# Mutations in a minibinder against the ribonuclease P protein

The target was the protein component of a bacterial ribonuclease P.

Target sequence: MLPREKRLSKSKDIKNILKNGKRVSMNGMSLYVLEGRGRIGFITTRGFKNAVCRNRARRRVRGAFESEKISLDNYDLLFVIRPEVSNLDFSEIQETVRGLISDVKNR

Starting binder sequence: QHHYSRADLLAILARFEKGARRMRGYESDLYDLFEKLIAELRAAIEKGDEKKVKDLIERLEDIAALFDLMLDEEEEEEEEEQ

In silico complex, binder last:
């Protein structure tokens, strides 16, 4: 669980990163990156069956990110999660997170 | 691989246009960005630029996700006031 200061969850901040952040996408997930203070957020798009499915998807992607032990102290990150993520097992989500981070660094 | 038929693309475009109308009264910055991307999507569909079409659909979905969060926040504020 992330402290509140480490969460990118306020609508104003999410709007800013959607407008101004660098975007990469893979396997039903988008990653937005913007200079910031090391916050990370996870939101879901439409098309999930219910709130339980939305919450599970967020938890699995957050867990996959945390398992990669990536430090982005000068950046804010936003993951946007589509229903297709429900078709991936955990290792596939981990691979996707790694791929997204790699792609955004090369851009 | 998601291949969209033309009928699928027109239906998707119509849904985003409807979403934009709902957004217009709530958040002008988001509405402006959303409308700009809808126009770009329409142009990309006409050009047959499949890569750009897919990218723009995903960007529009991302913005719609934020709009849904804003609606949820507004509902929570109303509940707290009661």
């Amino acid at each position: 669980m992330l402290p509140r200061e480490k969460r990118l969850s306020k609508s104003k901040d999410i709007k800013n990163i959607l407008k101004n952040g660098k975007r990469v996408s893979m396997n039903g997930m988008s990653l937005y990156v913007l200079e910031g203070r090391g916050r990370i957020g996870f939101i879901t798009t439409r098309g999930f069956k219910n709130a339980v499915c939305r919450n599970r998807a967020r938890r699995r992607v957050r867990g996959a990110f945390e398992s990669e032990k990536i430090s982005l102290d000068n950046y804010d990150l936003l993951f946007v999660i589509r229903p297709e993520v429900s078709n991936l097992d955990f290792s596939e989500i981990q691979e996707t997170v790694r791929g997204l981070i790699s792609d955004v660094k090369n851009r | 691989q998601h291949h969209y038929s033309r009928a699928d693309l027109l239906a998707i475009l119509a849904r985003f246009e409807k979403g934009a109308r709902r957004m217009r009264g709530y958040e002008s910055d988001l509405y402006d960005l959303f409308e700009k991307l809808i126009a770009e999507l329409r142009a990309a569909i006409e050009k047959g630029d499949e890569k750009k079409v897919k990218d723009l659909i995903e960007r529009l979905e991302d913005i719609a996700a934020l709009f849904d969060l804003m609606l949820d926040e507004e509902e929570e504020e109303e509940e707290e006031e009661q």

All structures and outcomes described here were computed, so each verdict reflects a predicted interface and not a measured affinity.

## R15E+E27D

R15E+E27D was predicted to bind more tightly than the starting design and became the baseline, the design on which further mutants were built and judged. In a binder loop, the shorter D27 kept the salt bridge that glutamate had made with target K15. Binder position 15, in helix 1, had no steady target contact before or after. Its charge reversal may have suited the target's basic surface, but neither mutation was tested alone.

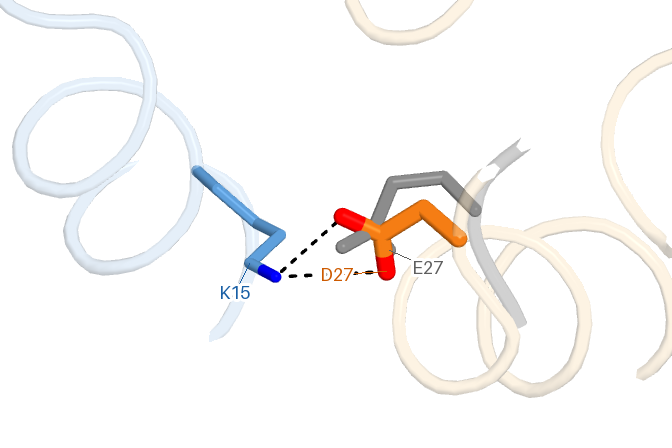
E27D is shown with target K15, with the old side chain in gray, the new one in orange and the target residue in blue. Here and below, any dashes link polar atoms that lie close in one sampled model; only those that persist from model to model count as bonds in the text.

## L30I+E61D

Computed binding went down with L30I+E61D, and the baseline was retained. In helix 2, isoleucine rested against target K15 as leucine had. In helix 3, E61 had formed a salt bridge with target R82, whereas D61 lay against target T45. Aspartate is one methylene shorter and may have lacked the reach, although a β-branched residue in helix 2 could also have carried a cost.

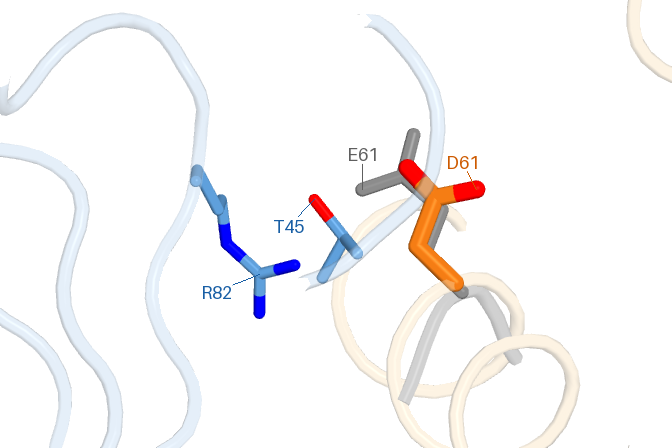
E61D is shown with target T45 and R82.

## L30A+E61R

The L30A+E61R mutant was inferior by the score and was set aside. Alanine gave up most of the contact that L30 had made with target K15. R61 found a salt bridge with target E84, but placed a positive charge beside target R82, the former partner of E61. Binder E58 also lost its backbone hydrogen bond with R82. Repulsion and thinner packing plausibly outweighed the new contacts.

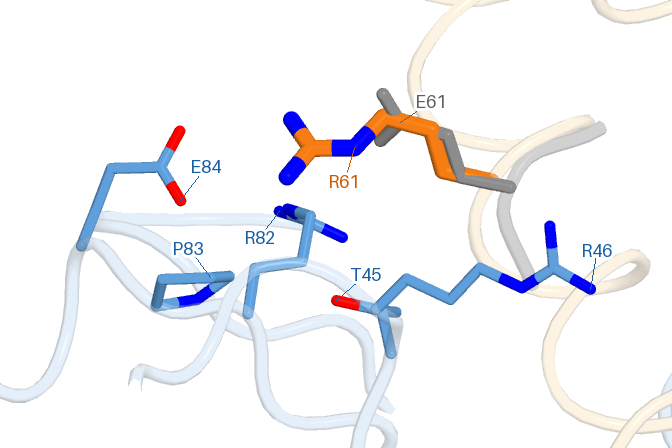
E61R appears among target T45, R46, R82, P83 and E84.

## E58Q+E61D

E58Q+E61D was predicted to diminish binding and was not kept. In helix 3, Q58 preserved the contacts with target S25 and R82, but its neutral amide made only a hydrogen bond to target R23 where glutamate had made a salt bridge. D61 merely grazed target T45 and R82. Two charge pairs with target arginines were thus lost together, a likely reason for the decline.

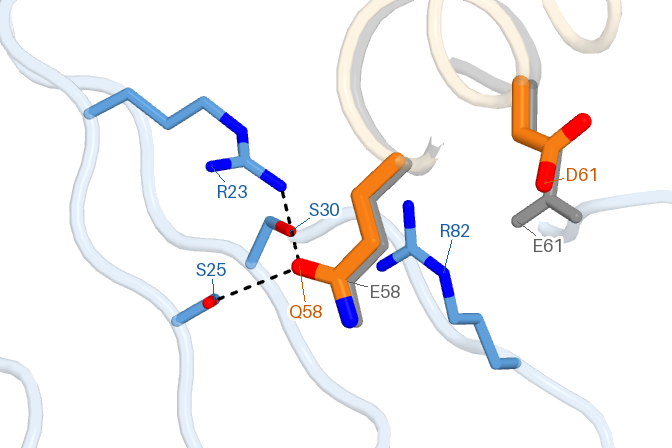
E58Q and E61D are drawn with target R23, S25, S30 and R82.

## R59W+L69N

With R59W+L69N, computed binding went down sharply, leaving the baseline in place. Binder R59 had lain against target R23; tryptophan instead met target Y32 and hydrogen-bonded to the backbone of target L18. Nearby, binder D62 lost its salt bridge with R23. Farther along helix 3, N69 still touched target I43, but offered a polar amide in place of a hydrocarbon. Either the disturbed charge network or this mismatch could have been responsible.

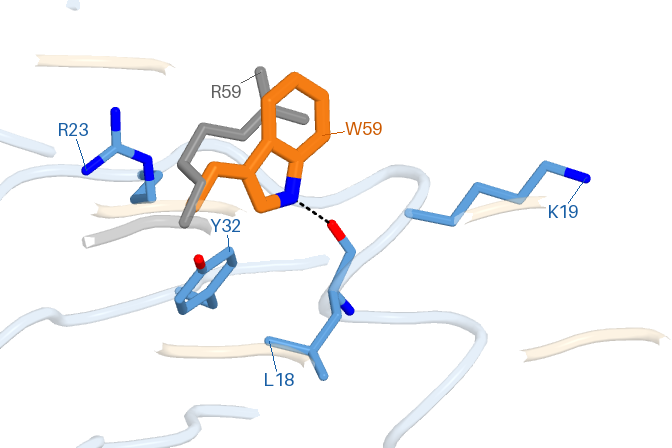
R59W is shown with target L18, K19, R23 and Y32.

## D29Y+E61K

The D29Y+E61K mutant was predicted to bind far more weakly and was discarded. D29, in helix 2, had formed salt bridges with target K15 and K19, and tyrosine could lie against these lysines without balancing their charge. K61 lost the bridge to target R82 and only brushed target T45. Removing two acids and adding a base probably suited this positive surface poorly.

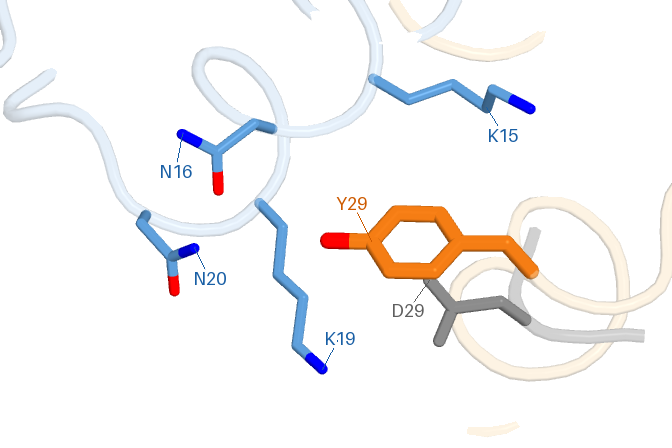
D29Y appears with target K15, N16, K19 and N20.

## E61A+D62V

E61A+D62V was far inferior by the score, and neither mutation was carried forward. From helix 3, D62 had bridged target R23 and R82 and hydrogen-bonded to target Y32. Valine fitted against target L18, Y32 and V80 but could make none of those polar bonds, while A61 exchanged its bridge to R82 for contact with target T45. A new salt bridge from binder E58 to R82 was apparently too little compensation.

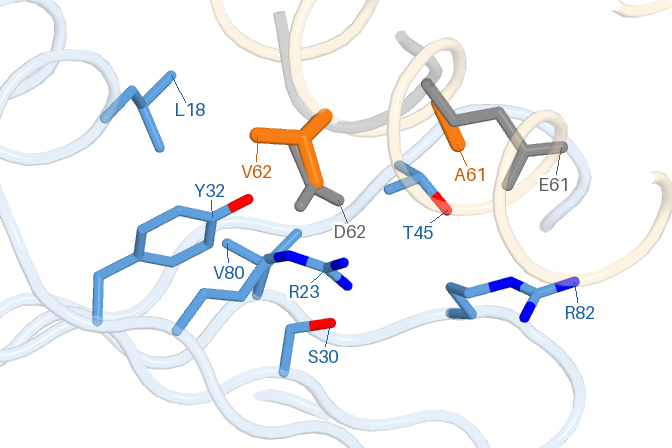
D62V and E61A are drawn with target L18, R23, S30, Y32, T45, V80 and R82.

## R22Y+E79K

Computed binding was about unchanged by R22Y+E79K, so the baseline stood. R22, in helix 1, had sat near the like charge of target R46, and tyrosine made no steady target contact. Binder loop position 79 had no lasting contact with either side chain. Relieving the apparent repulsion brought no net benefit, perhaps because it was mild or because the added lysine offset it.

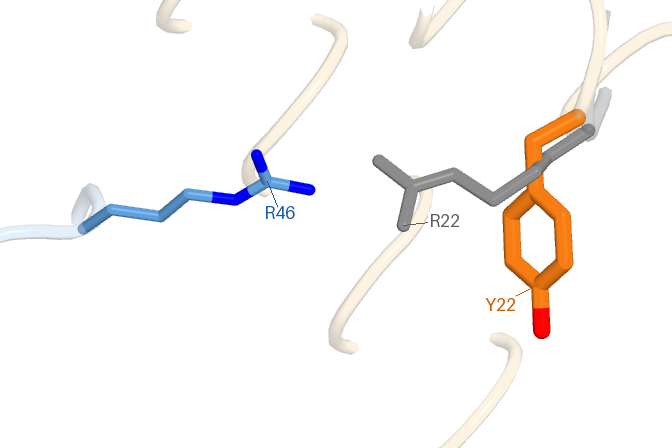
R22Y is shown with target R46.

## E61D+D62Y

E61D+D62Y was predicted to diminish binding greatly and was dropped. The mutant could not be placed reliably on the target, so its contacts were unknown. In the baseline, both acids had paired with target R82, and D62 had also engaged target R23 and Y32. A bulky, neutral ring probably could not serve that network, although E61D may have shared the blame.

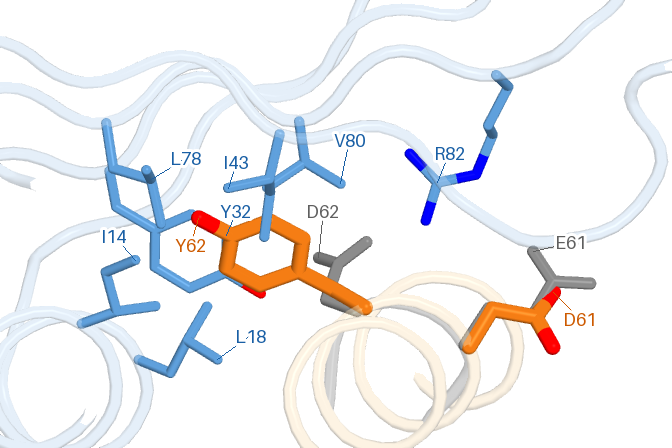
D62Y and E61D are laid onto the earlier design's pose, with target I14, L18, Y32, I43, L78, V80 and R82.

## D62E+A64V

Computed binding went up with D62E+A64V, which became the new baseline. E62 kept the salt bridges to target R23 and R82 and the hydrogen bond to target Y32, while adding a hydrogen bond to target S30 and packing against R82. Also in helix 3, V64 rested on target R46, which alanine had scarcely reached. Both larger side chains may have improved the fit without sacrificing charge, but their contributions were not separated.

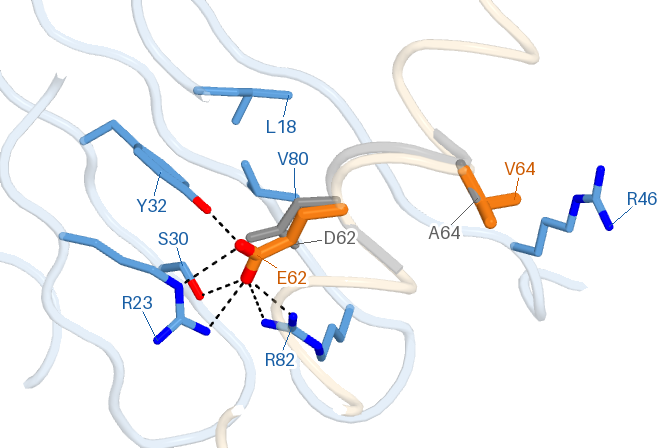
D62E and A64V appear with target L18, R23, S30, Y32, R46, V80 and R82.

## D27M+D68E

The D27M+D68E mutant was predicted to bind much more weakly than the new baseline and was rejected. Methionine lost the loop's salt bridge with target K15 and found no steady partner. In helix 3, D68 had paired with target R46, but E68 hardly met it, suggesting that the longer acid placed its charge less well. The bridge from binder E61 to target R82 also disappeared, although binder E58 gained one there.

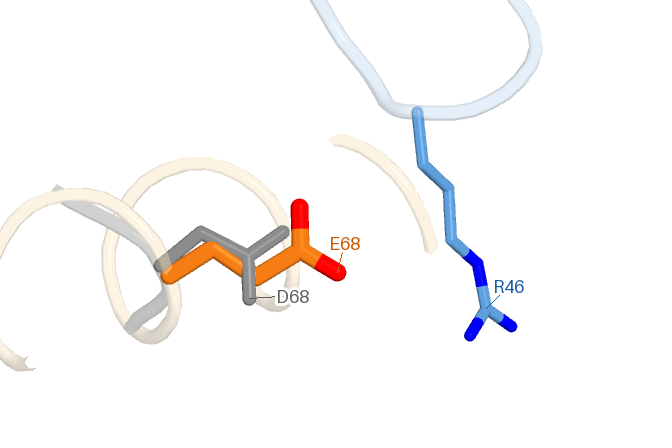
D68E is drawn with target R46.

## R22G+L66H

R22G+L66H proved inferior by the score and was not adopted. L66, in helix 3, had nestled among target S11, I14, K15 and L18. Histidine kept these neighbors and added hydrogen bonds to S11, yet its polar ring may have suited the partly hydrophobic patch less well. G22 removed the like charge near target R46, but glycine could also have loosened helix 1.

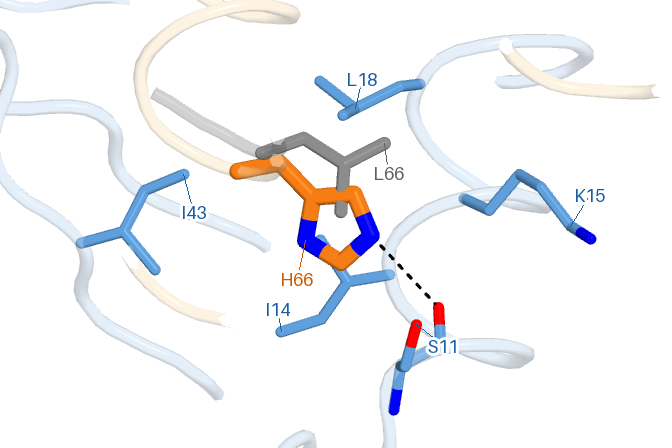
L66H is shown among target S11, I14, K15, L18 and I43.

## D55N+L69M

D55N+L69M left computed binding essentially level, and the baseline was retained. In helix 3, N55 gave up the salt bridge with target R23. M69 reached the hydrophobic target residues I14 and I43, whereas the baseline leucine had touched target S11. Binder E73 also lost part of its contact with S11. Added nonpolar packing may have balanced the losses, or each change may have mattered little.

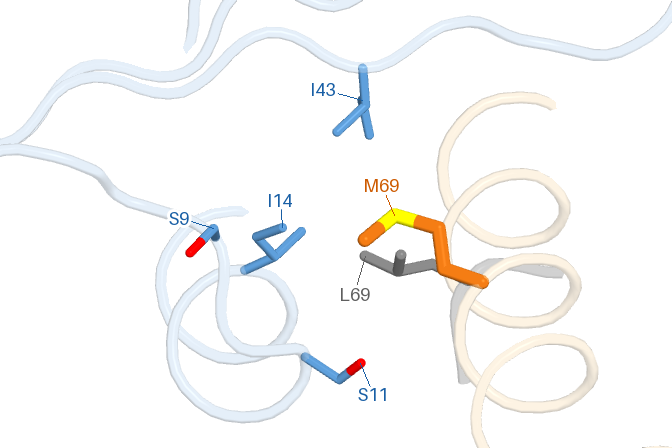
L69M appears with target S9, S11, I14 and I43.

## L33W+E58R

The L33W+E58R mutant was comparable to the baseline by the score and did not replace it. In helix 2, W33 kept leucine's contact with target K19 and extended to target L18. R58 only skimmed target S25, losing the hydrogen bond there, the salt bridge with target R23 and the contacts with target R82. The larger ring may have compensated, but the contacts did not readily explain why so much loss was tolerated.

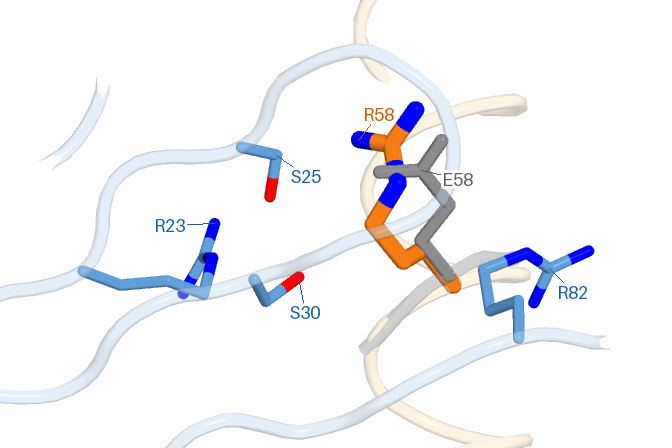
E58R is drawn with target R23, S25, S30 and R82.

## L30E+L69I

L30E+L69I was predicted to diminish binding, so the baseline stayed. E30 lay against target K15, as leucine had, without forming a salt bridge, and neighboring binder D29 lost its own bridge to that lysine. I69 kept contact with target S11 and added target I43, while binder A65 parted from target T45. An extra acid was perhaps unhelpful where binder D27 and D29 already served the lysine.

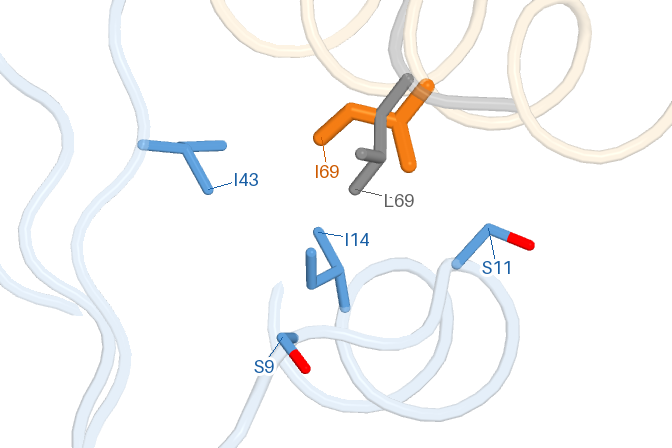
L69I is shown with target S9, S11, I14 and I43.

## D32V+L33F

D32V+L33F was predicted to boost binding, and both mutations entered the baseline. In helix 2, F33 rested against target K19 just as leucine had, and binder position 32 had no steady target contact in either form. The aromatic ring may have offered the lysine's hydrocarbon stem a broader surface, but the unchanged contacts did not reveal the source of the gain.

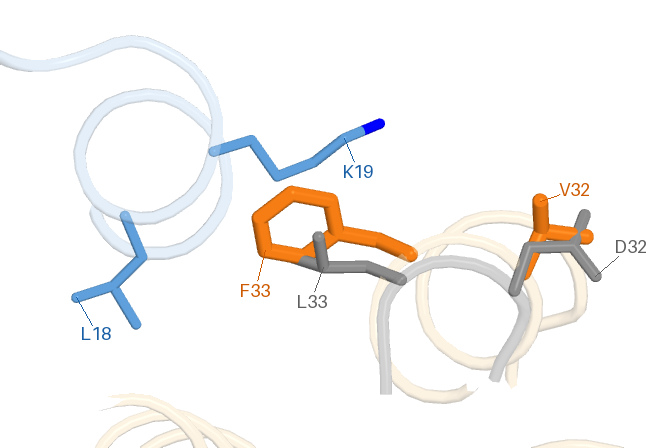
L33F and D32V appear with target L18 and K19.

## V53I+E73K

Computed binding held about steady with V53I+E73K, which was not carried forward. Binder position 53, in helix 3, made no lasting target contact with either residue. E73 had hydrogen-bonded to the side chain and backbone of target S11, whereas K73 bonded to the backbone of target S9. This end of the helix seemed able to exchange one polar contact for another.

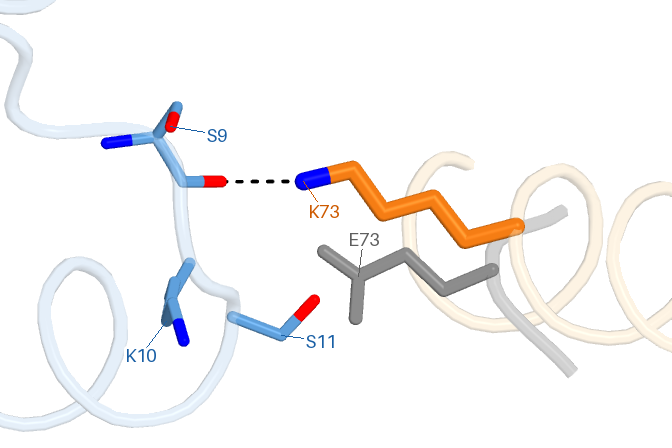
E73K is drawn with target S9, K10 and S11.

## D27E+E62L

With D27E+E62L, computed binding went down steeply, and the baseline was kept. No dependable bound arrangement emerged for the mutant. D27E restored the starting residue, which had paired with target K15 just as aspartate did, so E62L was the likelier cause. Leucine could replace neither the salt bridges to target R23 and R82 nor the hydrogen bonds to target S30 and Y32.

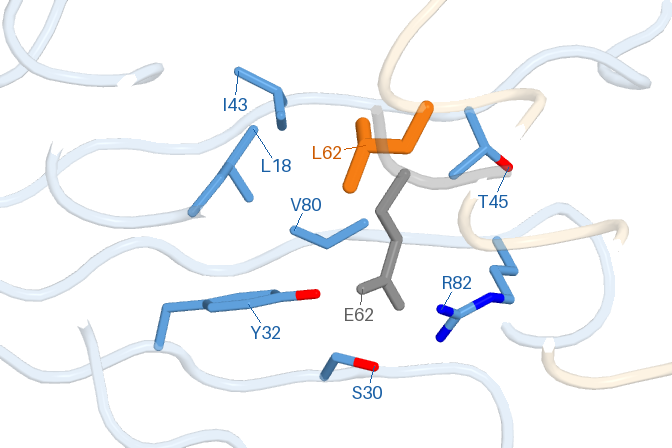
E62L is shown with target L18, S30, Y32, I43, T45, V80 and R82.

## R15E+E27D+D32V+L33F+D62E+A64V

The best design overall combined R15E+E27D, D62E+A64V and D32V+L33F. It was predicted to bind far more tightly than the starting design, and its interface was modelled with confidence.

Final binder sequence: QHHYSRADLLAILAEFEKGARRMRGYDSDLYVFFEKLIAELRAAIEKGDEKKVKDLIERLEEIVALFDLMLDEEEEEEEEEQ

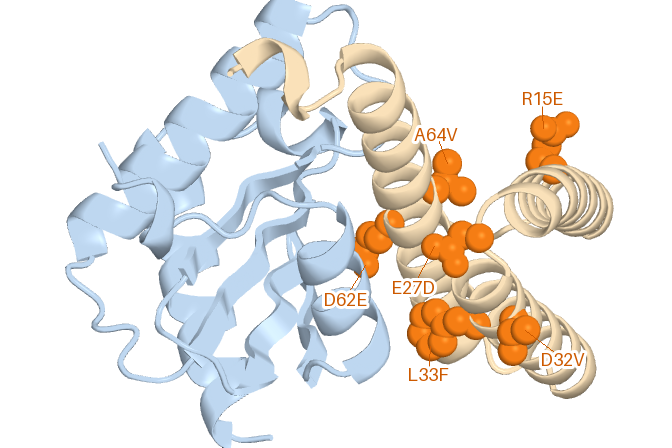
The whole final complex is shown with the target in pale blue, the binder in pale orange and the side chains that differ from the start as orange spheres.

## What the target wanted from a binder

The predictions favored acids placed to meet the target's arginines and lysines. The clearest case was binder position 62, where glutamate joined target R23, R82, S30 and Y32; every mutant without an acid there fared far worse. Binder D27 and D29 served target K15, D29 also reached target K19, and D68 paired with target R46. Glutamate was the safest choice at binder position 61, although it made no steady contact in the final model and was never changed alone.

Between these charges, the predictions favored nonpolar side chains: binder L30 against target K15, F33 against target K19, V64 against target R46, and L66 on the patch around target I14 and L18. Leucine or methionine appeared acceptable at binder position 69. Positions 55, 58 and 73 of the binder tolerated the replacements tried, despite their polar contacts.

The choices to avoid were neutral residues at binder positions 27, 29 and 62, basic or shorter ones at 61, a longer acid at 68, tryptophan at 59, polar residues at 66 and 69, and replacement of L30. Because mutations came in pairs, each of these preferences remained an inference. Together they suggested that predicted binding depended on the reach and placement of a charge as well as on its sign.